The target was a putative quinol monooxygenase from Stappia.

Target sequence: MTARPVPAPSPIPVEAPLPYTLVNIFTPTGGTADRLLDVQMQEMARMNEAAAEAGWLGNEVYWASDSSCLVVITRFTDAMAAANWRATPDFAAHLERIAPLIARVDSIPVELIASHSAQRG

Starting nanobody, numbered sequentially along the chain: EVQLVESGGGLVQPGGSLRLSCAASGFLFILYAMSWVRQAPGKGLEWVSYIANFEGPTNYADSVKGRFTISRDNSKNTLYLQMNSLRAEDTASYYCARVSFKTKELDVWGQGTLVTVSS

Backbone model:
């Protein structure tokens, strides 16, 4: 019984490169919450292809249960992709449409520290 | 109402350092790119530095590159210009200015703060 030779190194699966992730929190101007959501959805449909070409990987859009804010977790291939996208005319037009509907923006770059999943049998 | 208010100017010797601040109010500061522009006595306006919206990239005029650093603190709605290794030719009124979404022109200006570099 000979020890099995180590196979030729295959690519060891590595974790995919981590995207550049932003947690954006938009506090609507009083009375604009439903409009802010509607405009956000319309703008994503309008901008989707151009953003993806610029390195946008997608977002997740959450409504606070008390309607106090819109939370958008957005991901880009890297920080430069995010910066370049934000400098485009498509993004400038987006800002013109949404800025009147929001009273406050908090934008927090975040780093994935851990990911936990429930085990299911 | 939209306002930009600069502070931190003054008299400094050559080789010295100074930090300018620009307090922004009345608009969503994080969404806007910002610039510093200066005007030496008897001269025209000279662009100094730019910082993109959010935590975006910076850029500098060749005359200040390596000596000046633009930064922003979005939680305090404040733009900064750290000026090191100051020279007599840096003597100017320094203005912070907001970059328009539409035109990319500087659409809101502060009152300016005077920096005098003299031995």
């Amino acid at each position: 019984m000979t020890a099995r030779p180590v196979p030729a190194p295959s690519p060891i699966p590595v974790e995919a490169p981590l995207p550049y992730t932003l947690v954006n929190i938009f506090t609507p101007t009083g009375g604009t919450a439903d409009r802010l959501l509607d405009v956000q959805m319309q703008e994503m449909a309008r901008m989707n292809e151009a953003a993806a070409e610029a390195g946008w990987l997608g977002n997740e859009v959450y409504w606070a249960s008390d309607s106090s804010c819109l939370v958008v977790i957005t991901r880009f291939t890297d920080a430069m992709a995010a910066a370049n996208w934000r400098a485009t005319p498509d993004f400038a037009a987006h800002l013109e449409r949404i800025a009147p509907l929001i009273a406050r923006v908090d934008s927090i770059p975040v780093e994935l520290i851990a990911s936990h999943s429930a085990q299911r049998g | 109402e939209v306002q930009l208010v600069e502070s931190g100017g003054g008299l400094v010797q050559p080789g010295g350092s100074l930090r300018l601040s620009c307090a922004a109010s009345g608009f969503l500061f994080i969404l806007y790119a910002m610039s510093w522009v200066r005007q030496a006595p008897g001269k025209g306006l000279e662009w100094v530095s730019y910082i993109a919206n959010f935590e975006g990239p910076t850029n500098y005029a060749d005359s200040v590159k390596g000596r000046f650093t633009i930064s922003r603190d979005n939680s305090k709605n404040t733009l900064y210009l750290q000026m090191n290794s100051l020279r007599a030719e840096d003597t100017a009124s320094y203005y912070c200015a907001r970059v328009s979404f539409k035109t990319k022109e500087l659409d809101v200006w502060g009152q300016g703060t005077l920096v005098t570099v003299s031995s």

All structures here were computed, and each outcome reflects a prediction of interface quality rather than a measurement.

The first candidate carried Asn53→Met in CDR2, and predicted affinity increased. Asparagine had only grazed the target's helical residues Arg86, Phe91 and Leu95, whereas methionine settled against them. A longer, nonpolar side chain probably suited this largely hydrophobic patch, even though the binder's Phe54 lost its contact with Phe91. This candidate became the template, the design on which further replacements were made.

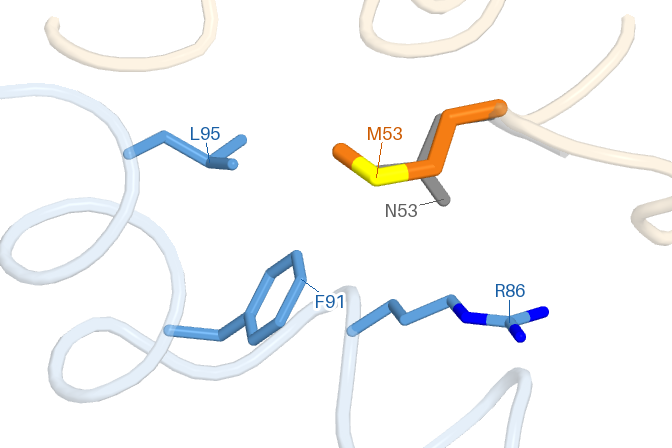
Asn53→Met beside target Arg86, Phe91 and Leu95, with the old side chain gray, the new one orange and target residues blue. Here and below, any dashes link polar atoms that lie close in one sampled model; some don't hold up in repeat predictions, and the text doesn't count them.

Met53→Pro/Glu55→Asp, both in CDR2, was strongly disfavored by the calculation. Met53 had covered the hydrophobic patch, while Glu55 had only brushed target Pro109. The candidate had no reliable bound arrangement, so its contacts could not be read, and this pairing alone could not separate the two effects.

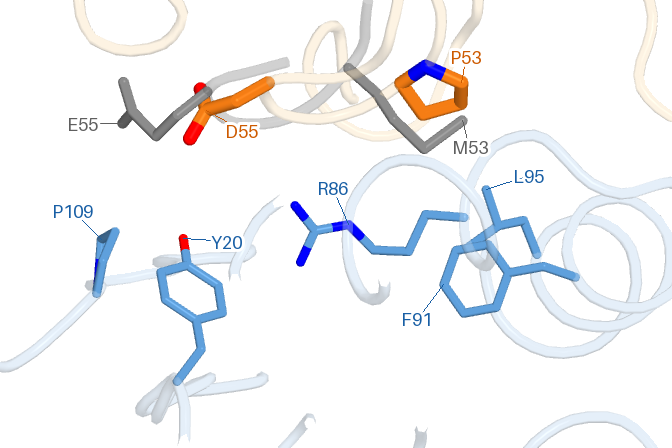
Met53→Pro/Glu55→Asp with target Tyr20, Arg86, Phe91, Leu95 and Pro109.

Ser100→Ala/Thr103→Ser in CDR3 was predicted to stabilize the complex. Neither position touched the target consistently, before or after. Nearby, the binder's Lys102 lost a salt bridge with target Glu96 and came to rest against Ala93. The loop may have shifted, but the contacts did not explain the gain, and neither replacement could be credited individually. Both entered the template.

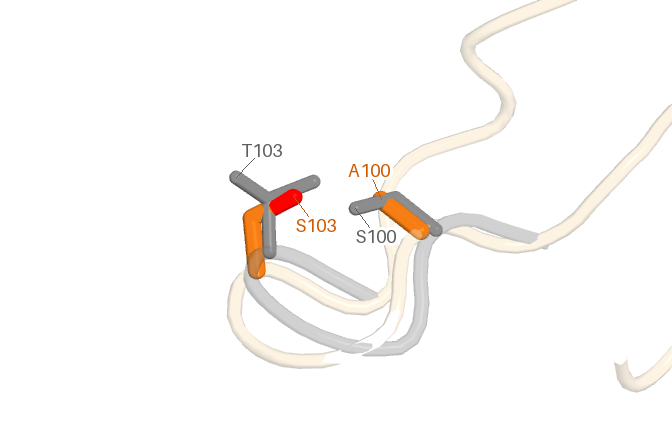
Ser100→Ala/Thr103→Ser, with no target residue close enough to be drawn.

With Leu31→Ile/Pro57→His, the modelled interaction got weaker. In CDR1, Leu31 had spanned target Leu95 on a helix and Val105 on a strand; isoleucine, which branches closer to the backbone, kept only Leu95. In CDR2, Pro57 had rested on target Ala83, whereas histidine merely skimmed Met80 and Ala83. Either loss of packing could have been responsible, and the pair was dropped.

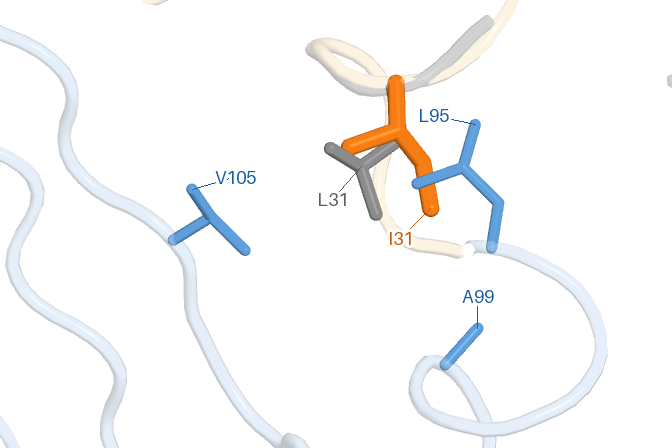
Leu31→Ile with target Leu95, Ala99 and Val105.

The candidate with Leu28→Ser in CDR1 was expected to be a much weaker binder. Leucine had lain against target Ala99, Ile102, Ala103, Arg104 and Val105, where a helix leads through a loop into a strand. Serine made only glancing contact with Ile102, Ala103 and Arg104, and was probably too small and polar to fill this site.

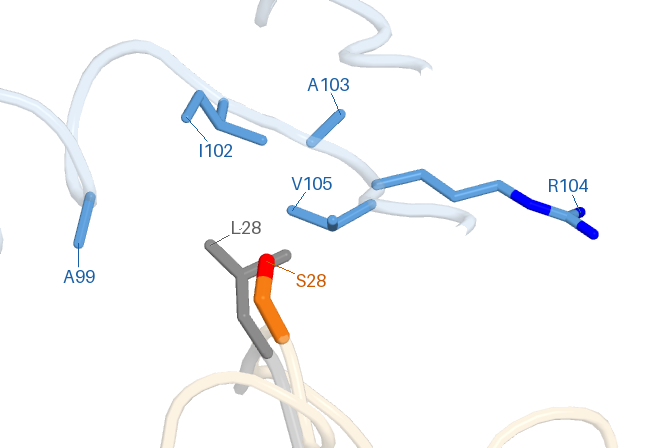
Leu28→Ser with target Ala99, Ile102, Ala103, Arg104 and Val105.

Lys102→Ala in CDR3 was favored by the calculation. Lysine had leaned on target Ala92, Ala93 and Glu96, while alanine only just reached Ala92 and Glu96, so added contact could not explain the result. With its salt bridge already gone, the long, charged lysine may have cost more to confine at the interface than its packing returned. Alanine was carried into the template.

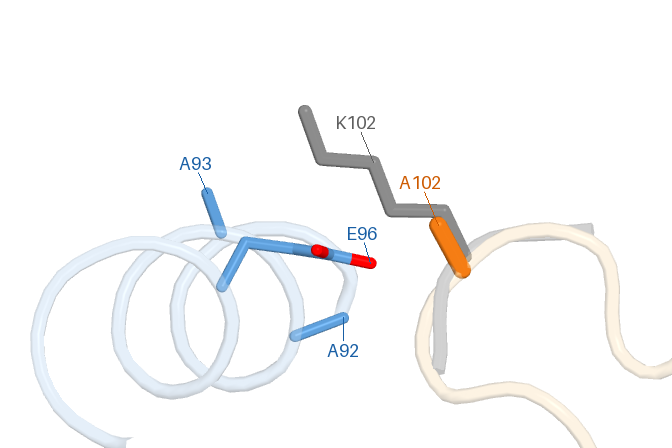
Lys102→Ala with target Ala92, Ala93 and Glu96.

Predicted affinity decreased sharply with Ile30→Ser in CDR1. Isoleucine had packed against target Val105, and serine instead hydrogen-bonded to that residue's backbone. The binder's neighboring contacts also shifted: Leu28 traded Val105 for Ala103, Phe54 gained Val105, and Phe101 lost Ala99. The hydrogen bond apparently did not compensate for the lost nonpolar contact.

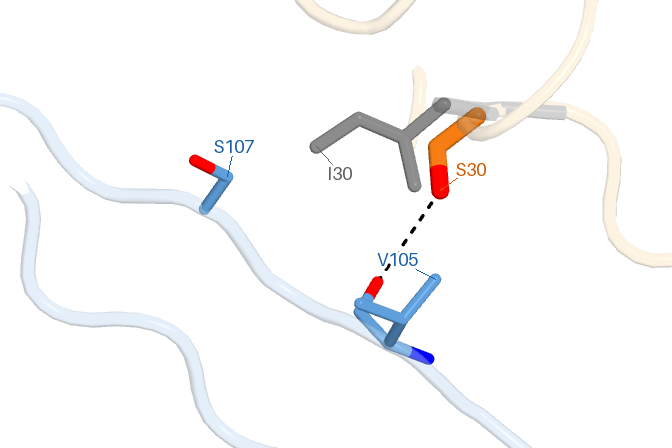
Ile30→Ser with target Val105 and Ser107.

Leu31→Arg/Ala102→Asn was predicted to destabilize the complex severely. Leu31 had sat against target Leu95 and Val105, and Ala102 had lightly touched Ala92 and Glu96. No dependable docking emerged for the candidate. Placing a charge among hydrophobic side chains was a plausible cause, although the asparagine could also have contributed.

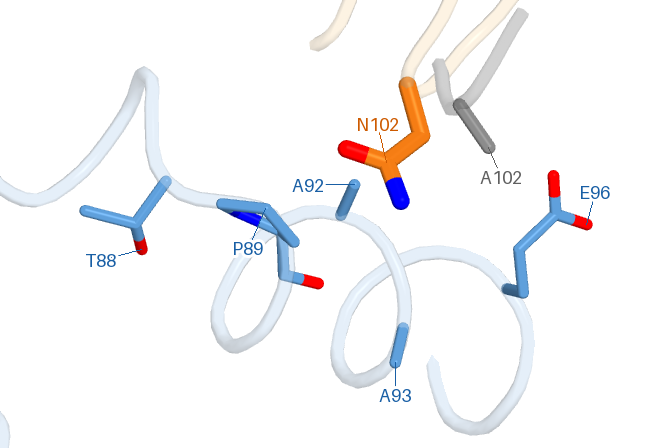
Ala102→Asn, laid onto the earlier design's pose, with target Thr88, Pro89, Ala92, Ala93 and Glu96.

Phe101→Met in CDR3 made the modelled interaction much weaker. The phenyl ring had lain along a target helix, covering Leu95, Glu96 and Ala99. Methionine held only Leu95, and the binder's Leu28 lost Val105 as well. Hydrophobicity alone seemed insufficient here, since a slender, flexible chain could not cover the same surface as a broad ring.

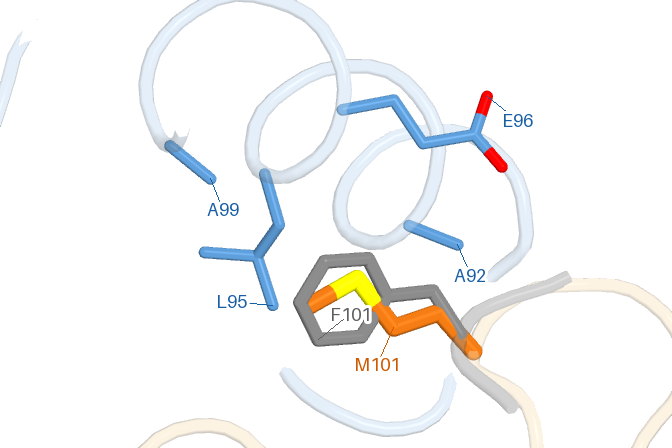
Phe101→Met with target Ala92, Leu95, Glu96 and Ala99.

The calculation heavily disfavored Leu28→Phe. Leucine had nestled against target Ala99, Ile102, Arg104 and Val105, but with phenylalanine the nanobody could not be placed with confidence. Taken with the serine result, this suggested a site sensitive to size and shape, with little room for a rigid ring.

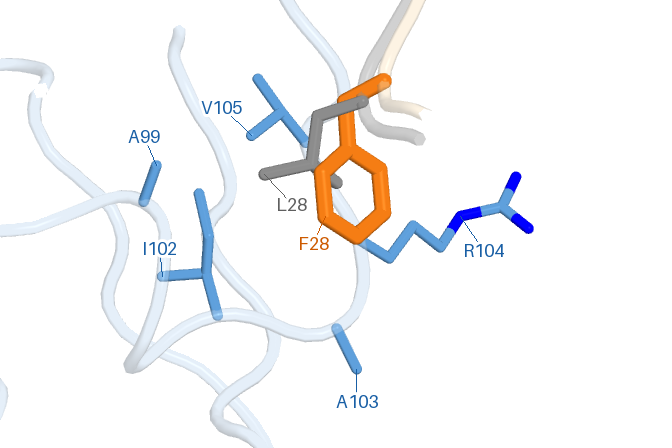
Leu28→Phe with target Ala99, Ile102, Ala103, Arg104 and Val105.

Phe54→Trp in CDR2 left predicted affinity essentially unchanged. Phenylalanine had packed between target Arg86 on a helix and Ser107 on a strand. Tryptophan kept those contacts, reached Phe91 and added a hydrogen bond to Ser107. The site evidently had room for a larger ring, but the extra interactions brought no clear benefit, and the template kept phenylalanine.

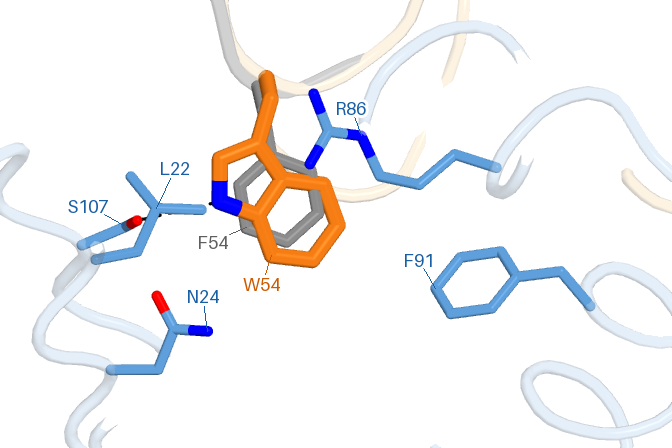
Phe54→Trp with target Leu22, Asn24, Arg86, Phe91 and Ser107.

Leu28→Tyr was expected to give a far weaker binder. Leucine's fit against target Ala99, Ile102, Arg104 and Val105 gave way to an uncertain placement of the whole nanobody. Tyrosine resembles phenylalanine with an added hydroxyl, so the similar outcome supported the inference that aromatic bulk did not suit this corner.

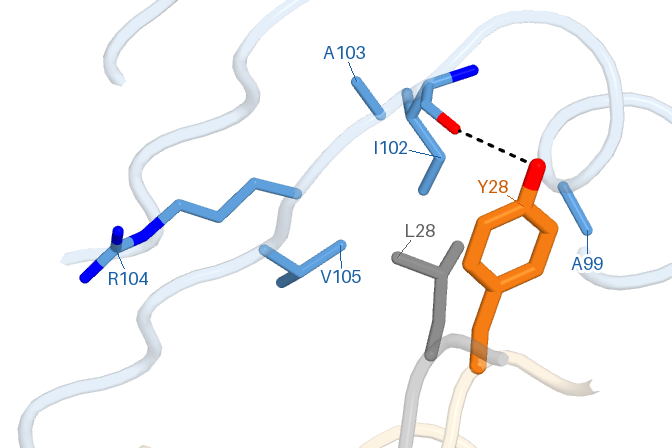
Leu28→Tyr with target Ala99, Ile102, Ala103, Arg104 and Val105.

With Phe101→Ile, predicted affinity decreased steeply. Isoleucine kept target Leu95 and picked up Ala92, but gave up the ring's contacts with Glu96 and Ala99. Like methionine, it was nonpolar yet missed the later turn of the helix, which pointed again to the importance of phenylalanine's shape.

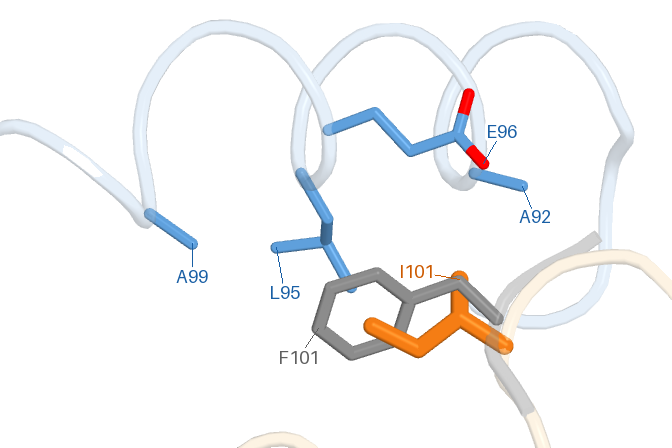
Phe101→Ile with target Ala92, Leu95, Glu96 and Ala99.

Ala102→Trp was predicted to destabilize the complex greatly. Where alanine had scarcely met the target, tryptophan spread over Pro89, Ala92, Ala93 and Glu96 and hydrogen-bonded to Glu96. Meanwhile, the binder's Leu28 lost target Val105 and its Phe101 lost Ala99. The large ring may have levered the nanobody away from more valuable contacts, consistent with the earlier preference for alanine over lysine.

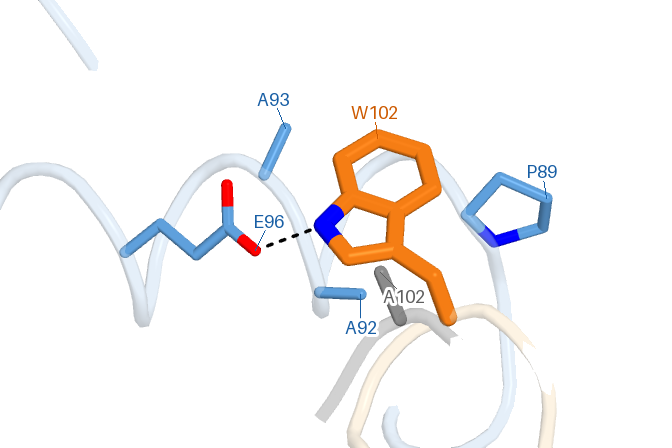
Ala102→Trp with target Pro89, Ala92, Ala93 and Glu96.

The modelled interaction became far weaker with Phe54→Glu. Glutamate stayed against target Arg86 and formed a salt bridge with it, but lost the contact with Ser107. Burying a carboxylate means stripping away its water, and the charge pair probably could not repay both that cost and the loss of the ring.

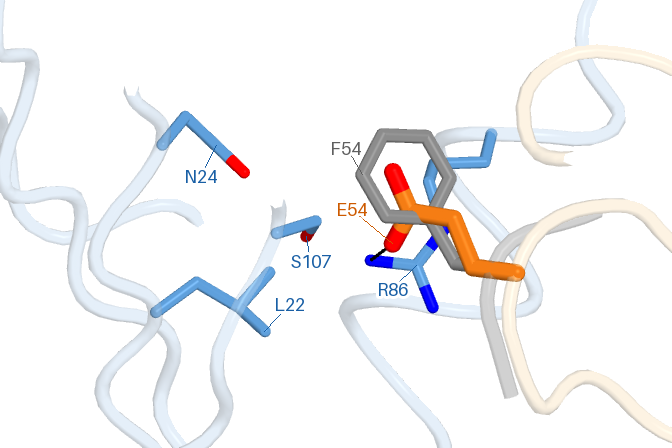
Phe54→Glu with target Leu22, Asn24, Arg86 and Ser107.

Leu28→Pro/Phe101→Ile was strongly disfavored in the calculation, and no trustworthy complex emerged. The pair removed both binder side chains that had met at target Ala99, along with leucine's reach to Ile102, Arg104 and Val105. Isoleucine at 101 had already produced a large predicted loss alone, so proline's own effect remained unknown.

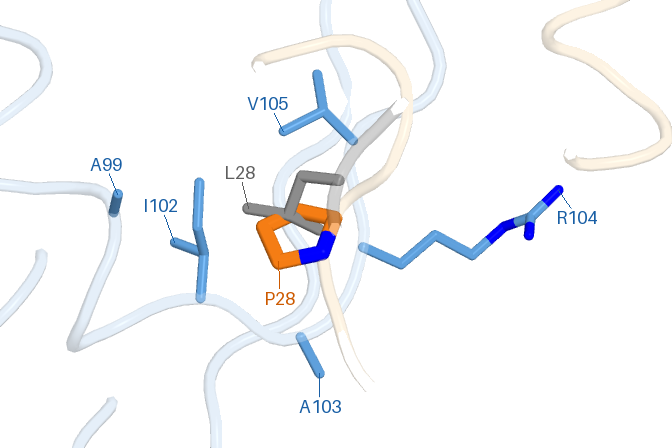
Leu28→Pro with target Ala99, Ile102, Ala103, Arg104 and Val105.

For Phe54→Gln, a much weaker binder was expected. The ring's packing on target Arg86 and Ser107 was replaced by no well-defined binding arrangement. Because glutamine is neutral, glutamate's charge was unlikely to be the whole problem at this position. Only the aromatic side chains, among those tried, had sustained the predicted affinity.

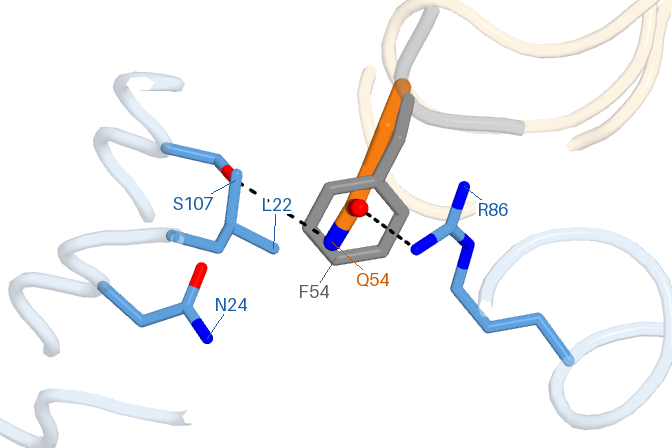
Phe54→Gln with target Leu22, Asn24, Arg86 and Ser107.

Met53→Pro, this time alone, caused a large decrease in predicted affinity. Methionine had covered target Arg86, Phe91 and Leu95, whereas the proline candidate found no convincing position on the target. Proline is short and restricts the backbone, so it may have both vacated the patch and distorted CDR2. It could therefore have accounted for the earlier result with Glu55→Asp, although the template had since changed.

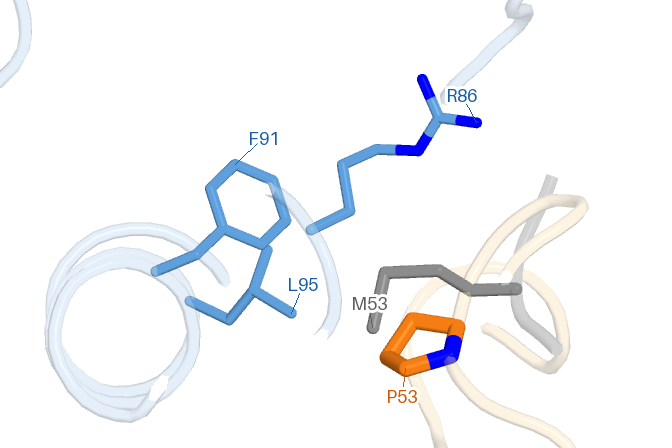
Met53→Pro with target Arg86, Phe91 and Leu95.

Phe101→Thr was predicted to leave the complex far less stable. Threonine packed only on target Ala92, abandoning Leu95, Glu96 and Ala99, and the binder's Leu28 again lost Val105. This small, polar side chain presumably supplied neither the reach nor the nonpolar surface that the helix called for.

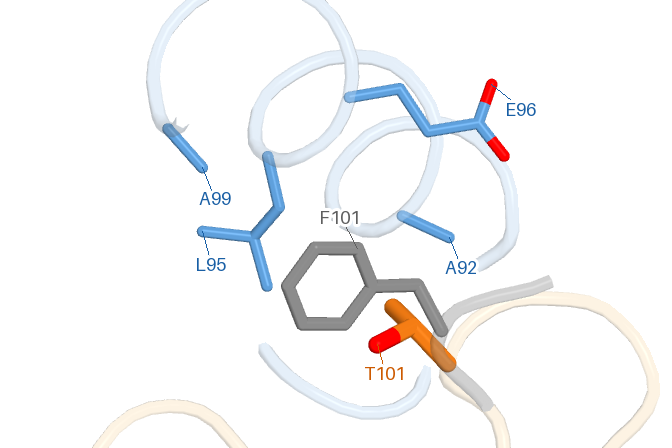
Phe101→Thr with target Ala92, Leu95, Glu96 and Ala99.

The best design overall was the template carrying Asn53→Met/Ser100→Ala/Lys102→Ala/Thr103→Ser. It was expected to be a much stronger binder than the starting nanobody, although confidence in its modelled interface was only moderate.

Final sequence: EVQLVESGGGLVQPGGSLRLSCAASGFLFILYAMSWVRQAPGKGLEWVSYIAMFEGPTNYADSVKGRFTISRDNSKNTLYLQMNSLRAEDTASYYCARVAFASKELDVWGQGTLVTVSS

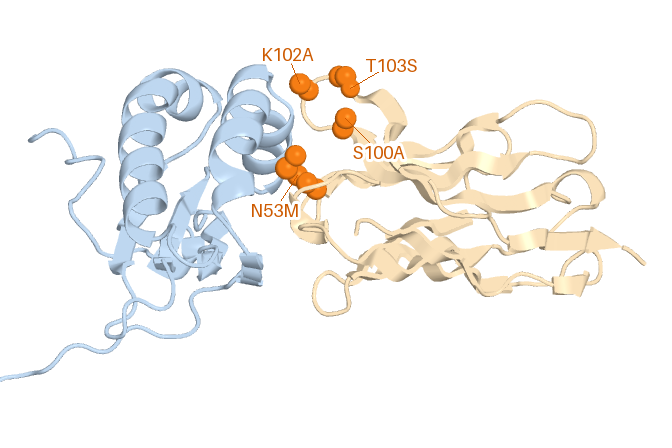
The whole final complex, with the target pale blue, the binder pale orange and the side chains that differ from the start as orange spheres.

For this target, the predictions favored closely fitted hydrophobic side chains across a helical face and the adjoining strand. In CDR1, they preferred Leu28 against target Ala99, Ile102, Arg104 and Val105, and Ile30 against Val105. The binder's Leu31 bridged target Leu95 and Val105, and its Pro57 rested on Ala83, but these two were only ever changed alongside another position. In CDR2, the calculations favored a long, nonpolar Met53 over target Arg86, Phe91 and Leu95, and an aromatic residue at 54, phenylalanine or tryptophan, between Arg86 and Ser107. In CDR3, they favored the broad ring of Phe101 along target Leu95, Glu96 and Ala99, with a small alanine beside it at 102. The binder's Ala100 and Ser103 were favored as a pair, without steady target contact.

The predictions argued against serine or aromatic rings at binder position 28, proline at 53, non-aromatic substitutes at 101 and bulk at 102. They also disfavored trading nonpolar packing for a polar interaction, as with serine at 30 or glutamate at 54, and no candidate that gained a hydrogen bond or salt bridge showed a clear increase in predicted affinity.